# Editing a nanobody against a DUF7661 protein

The target is a DUF7661 domain-containing protein from Gammaproteobacteria.

Target sequence: MIRVNVFGRSMSVRRVGEEWQLFNESQTGMRSRVYEVVIPPELAEDQLLSYLDDIYHEQASAQHPEVRLESK

Starting nanobody, numbered sequentially: QVQLVESGGGMVQPGGSLRLSCAASGFTFRGYIMSWVRRAPGKGPEWVSTIFRKVGLTSYADSVKGRFTISRDNAKNTLYLQMNSLKPEDTALYYCTAARSLKNPRDLSAMDYWGQGTQVTVSS

This is the structural model for those sequences.
Amino acid sequence: MIRVNVFGRSMSVRRVGEEWQLFNESQTGMRSRVYEVVIPPELAEDQLLSYLDDIYHEQASAQHPEVRLESK
Amino acid sequence: QVQLVESGGGMVQPGGSLRLSCAASGFTFRGYIMSWVRRAPGKGPEWVSTIFRKVGLTSYADSVKGRFTISRDNAKNTLYLQMNSLKPEDTALYYCTAARSLKNPRDLSAMDYWGQGTQVTVSS
Repeated sequence: MIRVNVFGRSMSVRRVGEEWQLFNESQTGMRSRVYEVVIPPELAEDQLLSYLDDIYHEQASAQHPEVRLESK
Repeated sequence: QVQLVESGGGMVQPGGSLRLSCAASGFTFRGYIMSWVRRAPGKGPEWVSTIFRKVGLTSYADSVKGRFTISRDNAKNTLYLQMNSLKPEDTALYYCTAARSLKNPRDLSAMDYWGQGTQVTVSS
């Protein structure tokens, strides 16, 4: 499970078989699957941040200029 | 006002190569996700490949992986498709498409603009 910050929004990505799964993360620890975004299965792990940055790029702001890994 | 004009189609033998081009105008090219979609005779549209706004991000249909390469030149407002190792089943009308927002590359209803298409015919 890779935790990411998508322009201020807490999300996570996991690999299951040949699929990337994207989730919204809540402060309560509940997560919900995001089905409307399809991450191409051929993307490497090191391309995930760039991909999410591209498809959500309209959410960029001065406070949140890029997608980044979340530290735990 | 918006135009997507495909070119580079033609007739080629199996195993041959073609390079398609799509000249774009009337919109901010670098801000759009670009795709190729093809329509074989008597069939519905089939997604072929997508290139996102960031150059290193591409996706391909399984039927063309390893044979086709999508690319874009934002300075020239041009989308390309290099097609190698062509097969008879690649015969189709190839459309250039543009989408401002495309969360699923296979979702053809999300395409904002379509070109007129360029014919590719692969026959012995």

All structures and binding outcomes here are computed predictions, not measurements.

## p.Phe52Tyr, p.Lys54Ser and p.Ala110Gly

Problem: Do these binder edits weaken the interaction with the target?

Solution: No, the predicted interaction is essentially unaffected. In the binder's CDR2, Tyr52 keeps phenylalanine's packing against target Tyr51, Asp54 and Ile55 and adds Pro40. Ser54 trades a salt bridge to target Asp53 for another hydrogen bond to Asp54, while position 110 stays out of steady contact. The starting design remains the incumbent, the best so far.

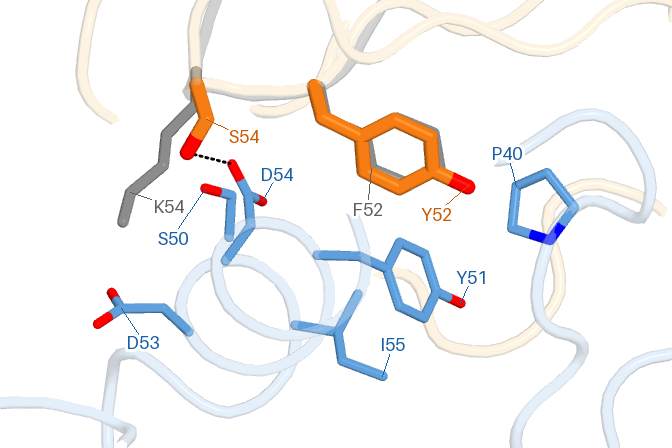
Edits p.Phe52Tyr and p.Lys54Ser, with old side chains gray, new ones orange, and target residues including Tyr51 and Asp54 blue. Throughout, dashed lines are the polar contacts of just the one model drawn; the description keeps to bonds found in a majority of the models.

## p.Lys103Arg

Problem: Suppose p.Lys103Arg is present. Does the nanobody become a poorer binder?

Solution: No, it is predicted to be a better one. Both CDR3 residues touch target Val37 and hydrogen-bond to Val38, backbone to backbone. Arginine gives up target Glu36 but reaches Tyr56, the Ile55 backbone and, through a salt bridge, Glu58. Its longer reach and flat guanidinium group probably help. This variant becomes the incumbent.

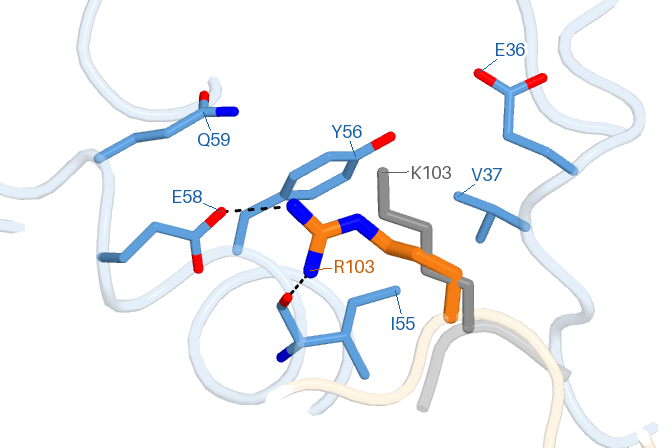
Edit p.Lys103Arg beside target Val37, Ile55, Tyr56 and Glu58.

## p.Leu57Phe

Problem: Does p.Leu57Phe leave affinity intact?

Solution: No, predicted affinity drops sharply. CDR2 Leu57 lies against target Ser50 and Tyr51 in the starting complex. The bulkier variant cannot be placed reliably on the target, so contacts cannot explain the loss.

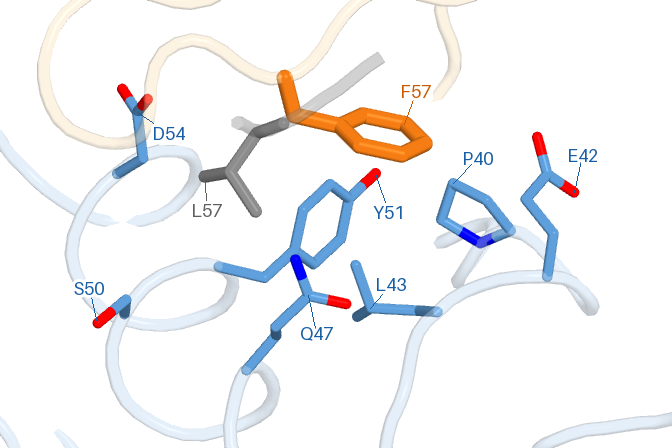
Edit p.Leu57Phe near target Ser50 and Tyr51.

## p.Gly56Asp

Problem: In the computational model, does p.Gly56Asp tighten or loosen the complex?

Solution: It loosens the modelled complex. The backbone of CDR2 Gly56 hydrogen-bonds to target Gln47, which aspartate only grazes. Binder Lys54 also loses packing against target Asp53 and Asp54, suggesting that this version of the loop relies on glycine's flexibility.

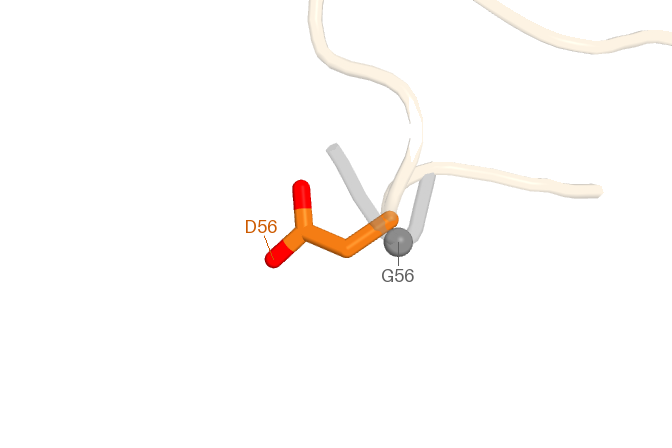
Edit p.Gly56Asp, with no target residue close enough to draw.

## p.Ser101Lys

Problem: Determine whether the p.Ser101Lys variant retains, exceeds or falls short of the incumbent's binding.

Solution: Its predicted binding exceeds the incumbent's. CDR3 Ser101 has no lasting contact, whereas the longer, positive lysine rests against acidic target Glu58, a plausible source of the gain. Binder Leu57 also picks up target Asp54. The edit is carried forward.

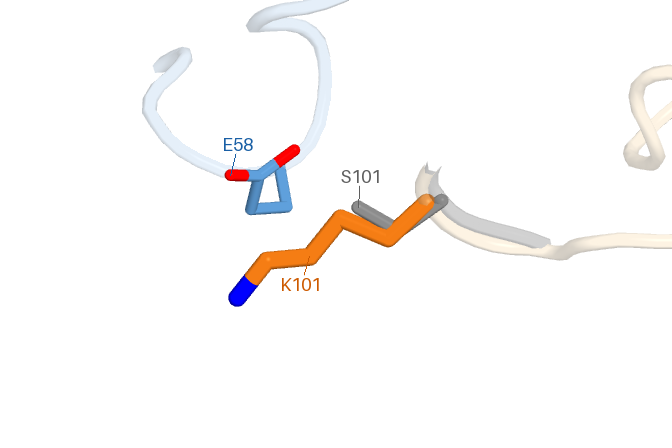
Edit p.Ser101Lys beside target Glu58.

## p.Leu57Phe with Lys101 in place

Problem: Does p.Leu57Phe weaken this incumbent's interaction with the target?

Solution: Yes, it greatly weakens the predicted interaction. Leucine's contact with target Asp54 gives way to ring contacts with Leu43, Gln47, Ser50 and Tyr51. However, binder Lys54 loses packing against target Ser50 and Asp53, and binder Ser59 leaves target Pro40. The ring seems to fit at its neighbours' expense here.

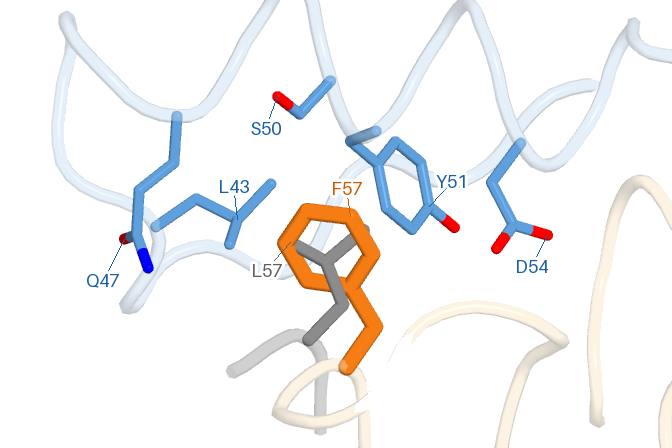
Edit p.Leu57Phe among target Leu43, Gln47, Ser50 and Tyr51.

## p.Phe52Glu, p.Arg53Lys and p.Lys54Arg

Problem: Suppose these CDR2 edits are present. Does the nanobody become a poorer binder?

Solution: Yes, a far poorer one is predicted, with no dependable placement. In the incumbent, Phe52 covers target Tyr51 and Ile55, while Arg53 and Lys54 form salt bridges with target Asp54 and Asp53, respectively. Glutamate probably suits the hydrophobic patch badly, but its effect is not isolated.

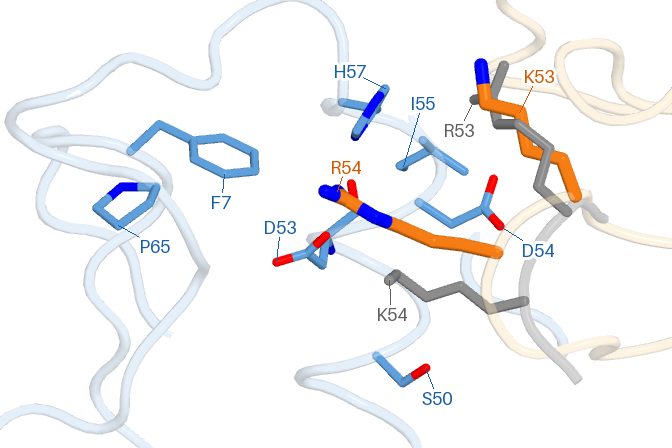
Edits p.Lys54Arg and p.Arg53Lys, laid onto the earlier pose near target Asp53 and Asp54.

## p.Gly56Asp with Lys101 in place

Problem: Does p.Gly56Asp leave this incumbent's affinity intact?

Solution: No, predicted affinity drops. The backbone bond to target Gln47 disappears again. Binder Lys54 and Leu57 lose packing around target Asp54, and a new contact there from binder Phe52 apparently cannot compensate.

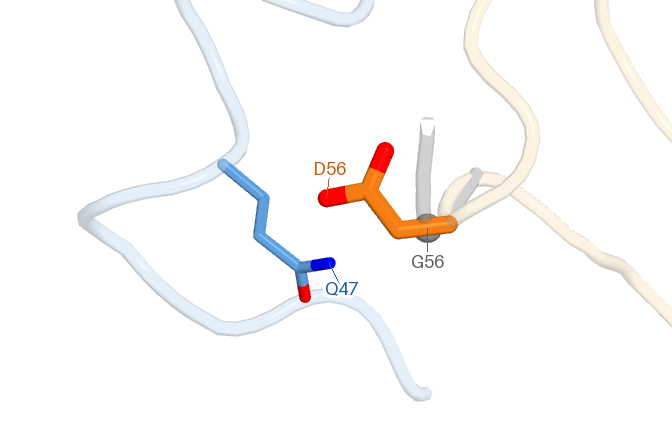
Edit p.Gly56Asp near target Gln47.

## p.Thr58Ser, p.Leu102His and p.Arg103Ser

Problem: Do these edits tighten or loosen the modelled complex?

Solution: They loosen it considerably in the model. Short Ser103 keeps target Val37 and Val38 and bonds to the Glu36 backbone, but loses Ile55, Tyr56 and Glu58. Binder positions 58 and 102 only brush the target before and after. Losing arginine's reach is a likely contributor, though some CDR2 packing also goes.

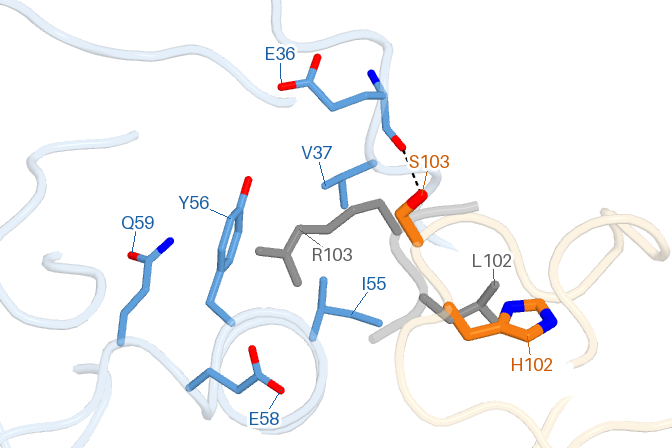
Edits p.Arg103Ser and p.Leu102His near target Val37, Ile55 and Tyr56.

## p.Ser59Asn

Problem: Determine whether the p.Ser59Asn variant retains, exceeds or falls short of the incumbent's binding.

Solution: It is predicted to fall short. At this CDR2 position, asparagine keeps serine's contact with target Pro40 and adds a hydrogen bond to Glu42. The contacts do not explain the decline.

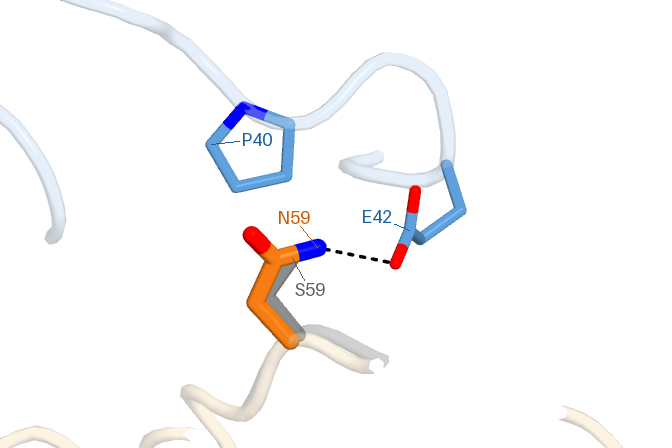
Edit p.Ser59Asn beside target Pro40 and Glu42.

## p.Arg103Leu

Problem: Does p.Arg103Leu weaken the interaction?

Solution: Yes, the predicted interaction weakens. Leucine touches target Glu36 and Val37 and preserves the Val38 backbone bond, but appears too short to reach Ile55, Tyr56 and Glu58. Binder Lys101 also leaves target Glu58, although binder Arg100 gains a salt bridge to it.

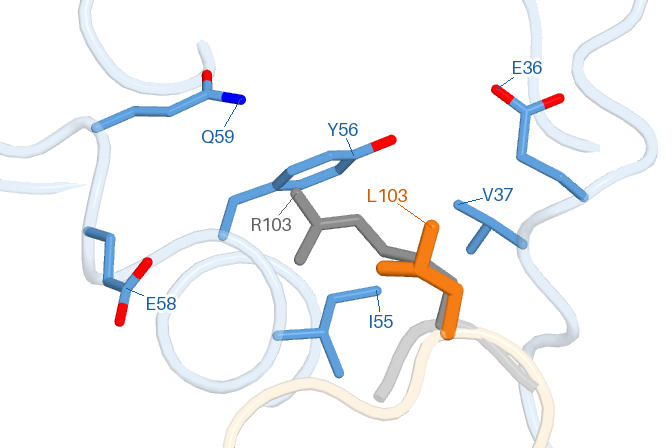
Edit p.Arg103Leu near target Glu36, Val37 and Tyr56.

## p.Gly56Asp, p.Leu57Phe and p.Thr58Ser

Problem: Suppose these edits are present together. Does the nanobody become a poorer binder?

Solution: No, a better one is predicted, and it becomes the incumbent. Asp56 now keeps the backbone bond to target Gln47. Phe57 exchanges leucine's contact with target Asp54 for Pro40, Glu42, Leu43 and Tyr51, a largely nonpolar surface suited to a ring. Binder Val55 settles against target Ser50 and Tyr51 and gains a backbone bond to Asp54, while binder Lys54 loses its salt bridge.

Ser58 has no stable contact, where threonine grazes target Glu42. Since the other two edits each hurt alone, the combination probably lets the loop sit differently, and no single edit earns the credit.

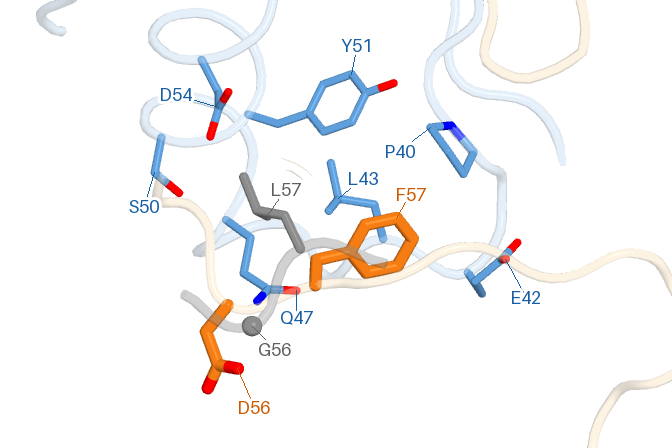
Edits p.Leu57Phe and p.Gly56Asp among target Pro40, Leu43, Gln47 and Tyr51.

## p.Phe52Leu, p.Arg53Ser and p.Leu102Ile

Problem: Do these edits leave affinity intact?

Solution: No, predicted affinity falls steeply, and no reliable arrangement emerges. The variant removes both the ring against target Tyr51 and Ile55 and the charge paired with target Asp54. These losses probably matter more than changing binder Leu102, which hardly meets the target.

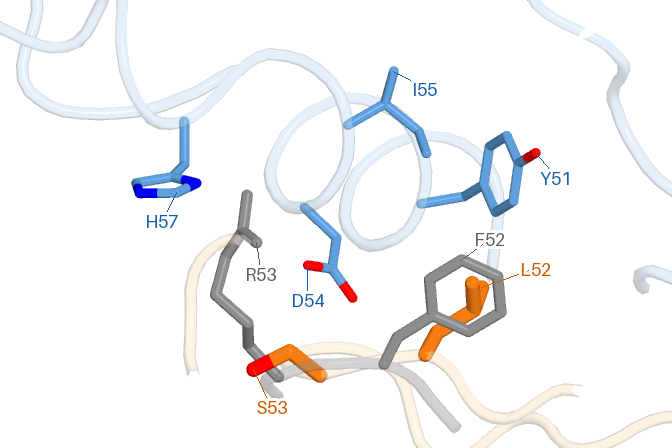
Edits p.Arg53Ser and p.Phe52Leu near target Tyr51, Asp54 and Ile55.

## p.Arg103Tyr

Problem: In the model, does p.Arg103Tyr tighten or loosen the complex?

Solution: Neither; modelled binding is about the same, and arginine stays. Tyrosine loses the salt bridge to target Glu58 and the hydrogen bond to Ile55, yet spans Glu36, Val37, Ile55 and Tyr56 and keeps the Val38 bond. Reaching target Ile55 and Tyr56, which lysine, serine and leucine miss, may matter more than charge.

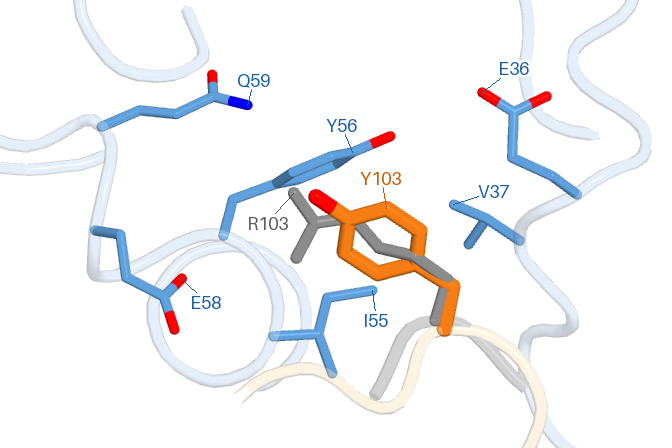
Edit p.Arg103Tyr beside target Val37, Ile55 and Tyr56.

## p.Ile33Lys, p.Val55Gln and p.Leu102Val

Problem: Determine whether this variant retains, exceeds or falls short of the incumbent's binding.

Solution: Its predicted binding falls far short. CDR1 Lys33 turns a glancing contact with target Asp54 into a salt bridge, and binder position 102 remains peripheral. However, the longer, polar Gln55 loses valine's hold on target Ser50, Tyr51 and Asp54, and binder Asp56 releases target Gln47. Unseating CDR2 plausibly outweighs the added charge pairing.

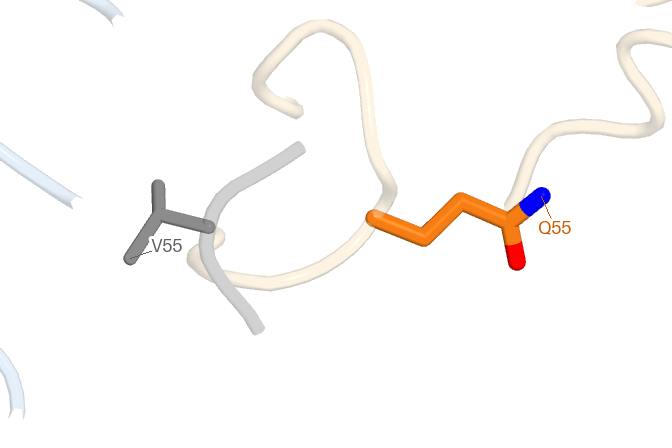
Edit p.Val55Gln, with the old binder laid onto the new pose and no target residue close enough to draw.

## p.Ile33Tyr, p.Arg53Lys and p.Asp56His

Problem: Do these edits weaken the interaction?

Solution: Yes, the predicted interaction is much weaker. Tyr33 adds hydrogen bonds to target Asp54, and His56 preserves the backbone bond to target Gln47. Lys53, though still positive, loses arginine's salt bridge and hydrogen bonds to target Asp54. This suggests that guanidinium geometry matters, although the edits are not separated.

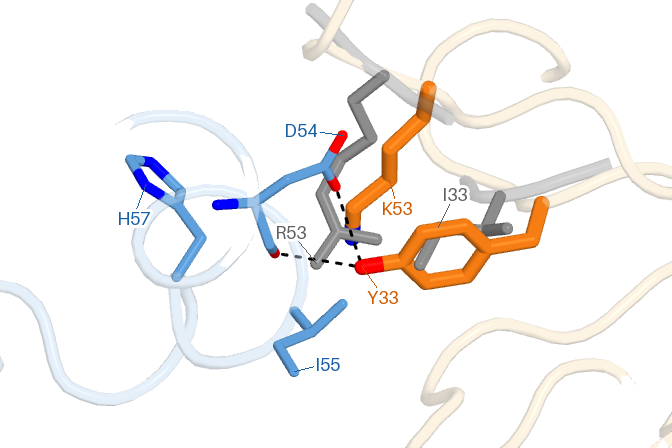
Edits p.Arg53Lys and p.Ile33Tyr near target Asp54, Ile55 and His57.

## p.Gly31Asn, p.Ser58Ala and p.Lys101Arg

Problem: Suppose these edits are present. Does the nanobody become a poorer binder?

Solution: Yes, a poorer one is predicted. Arg101 adds a salt bridge to target Glu58, while binder positions 31 and 58 still lack steady contacts. Elsewhere, binder Phe52 leaves target Ile55, and binder Arg53 and Val55 each lose a contact with target Asp54. An indirect shift of CDR2 may be responsible.

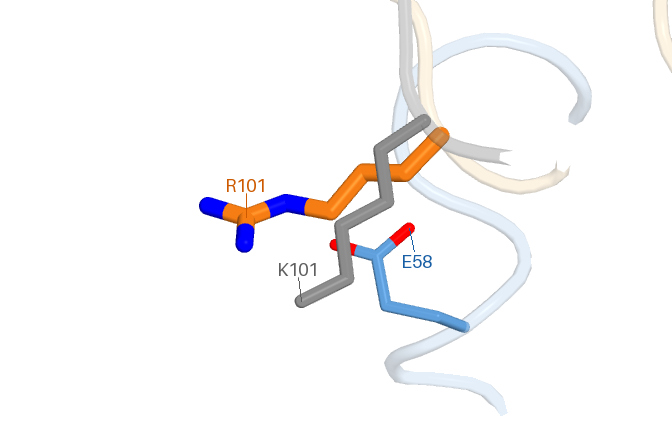
Edit p.Lys101Arg beside target Glu58.

## What this target wants from a binder

The best design carries p.Gly56Asp, p.Leu57Phe, p.Thr58Ser, p.Ser101Lys and p.Lys103Arg. It has a confidently modelled interface and is predicted to bind far better than the starting nanobody.

Final sequence: QVQLVESGGGMVQPGGSLRLSCAASGFTFRGYIMSWVRRAPGKGPEWVSTIFRKVDFSSYADSVKGRFTISRDNAKNTLYLQMNSLKPEDTALYYCTAARKLRNPRDLSAMDYWGQGTQVTVSS

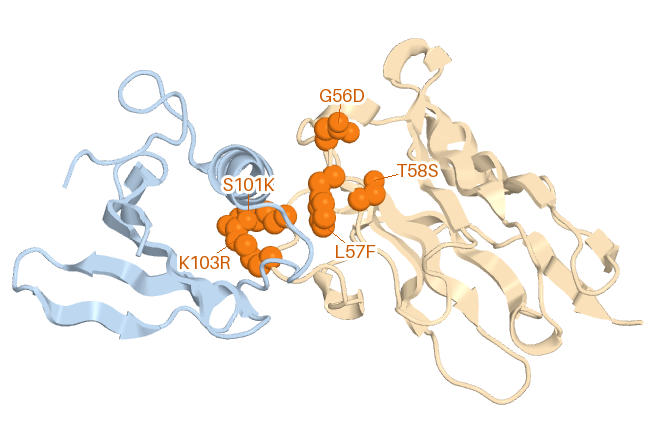
The final complex, with the target pale blue, the binder pale orange and changed side chains as orange spheres.

In CDR2, the predictions favor an aromatic residue at 52 against target Tyr51 and Ile55, arginine at 53 for target Asp54, and compact, nonpolar Val55 against target Ser50 and Tyr51, though this evidence comes from combined edits. Binder Asp56, Phe57 and Ser58 are favored as a set that keeps the backbone bond to target Gln47 and seats the ring by Pro40 and Leu43. The salt bridge from binder Lys54 appears dispensable.

In CDR3, they favor lysine at 101 beside target Glu58, and a long side chain with a flat end, arginine or tyrosine, at 103 to span target Val37 and Tyr56. Binder Asn104 and framework Lys65, both unedited, complete the interface at target Val38 and Glu42, respectively.

The predictions argue against replacing binder Arg53, shortening residue 103, introducing Asp56 or Phe57 alone, and adding polar contacts at the cost of existing CDR2 packing.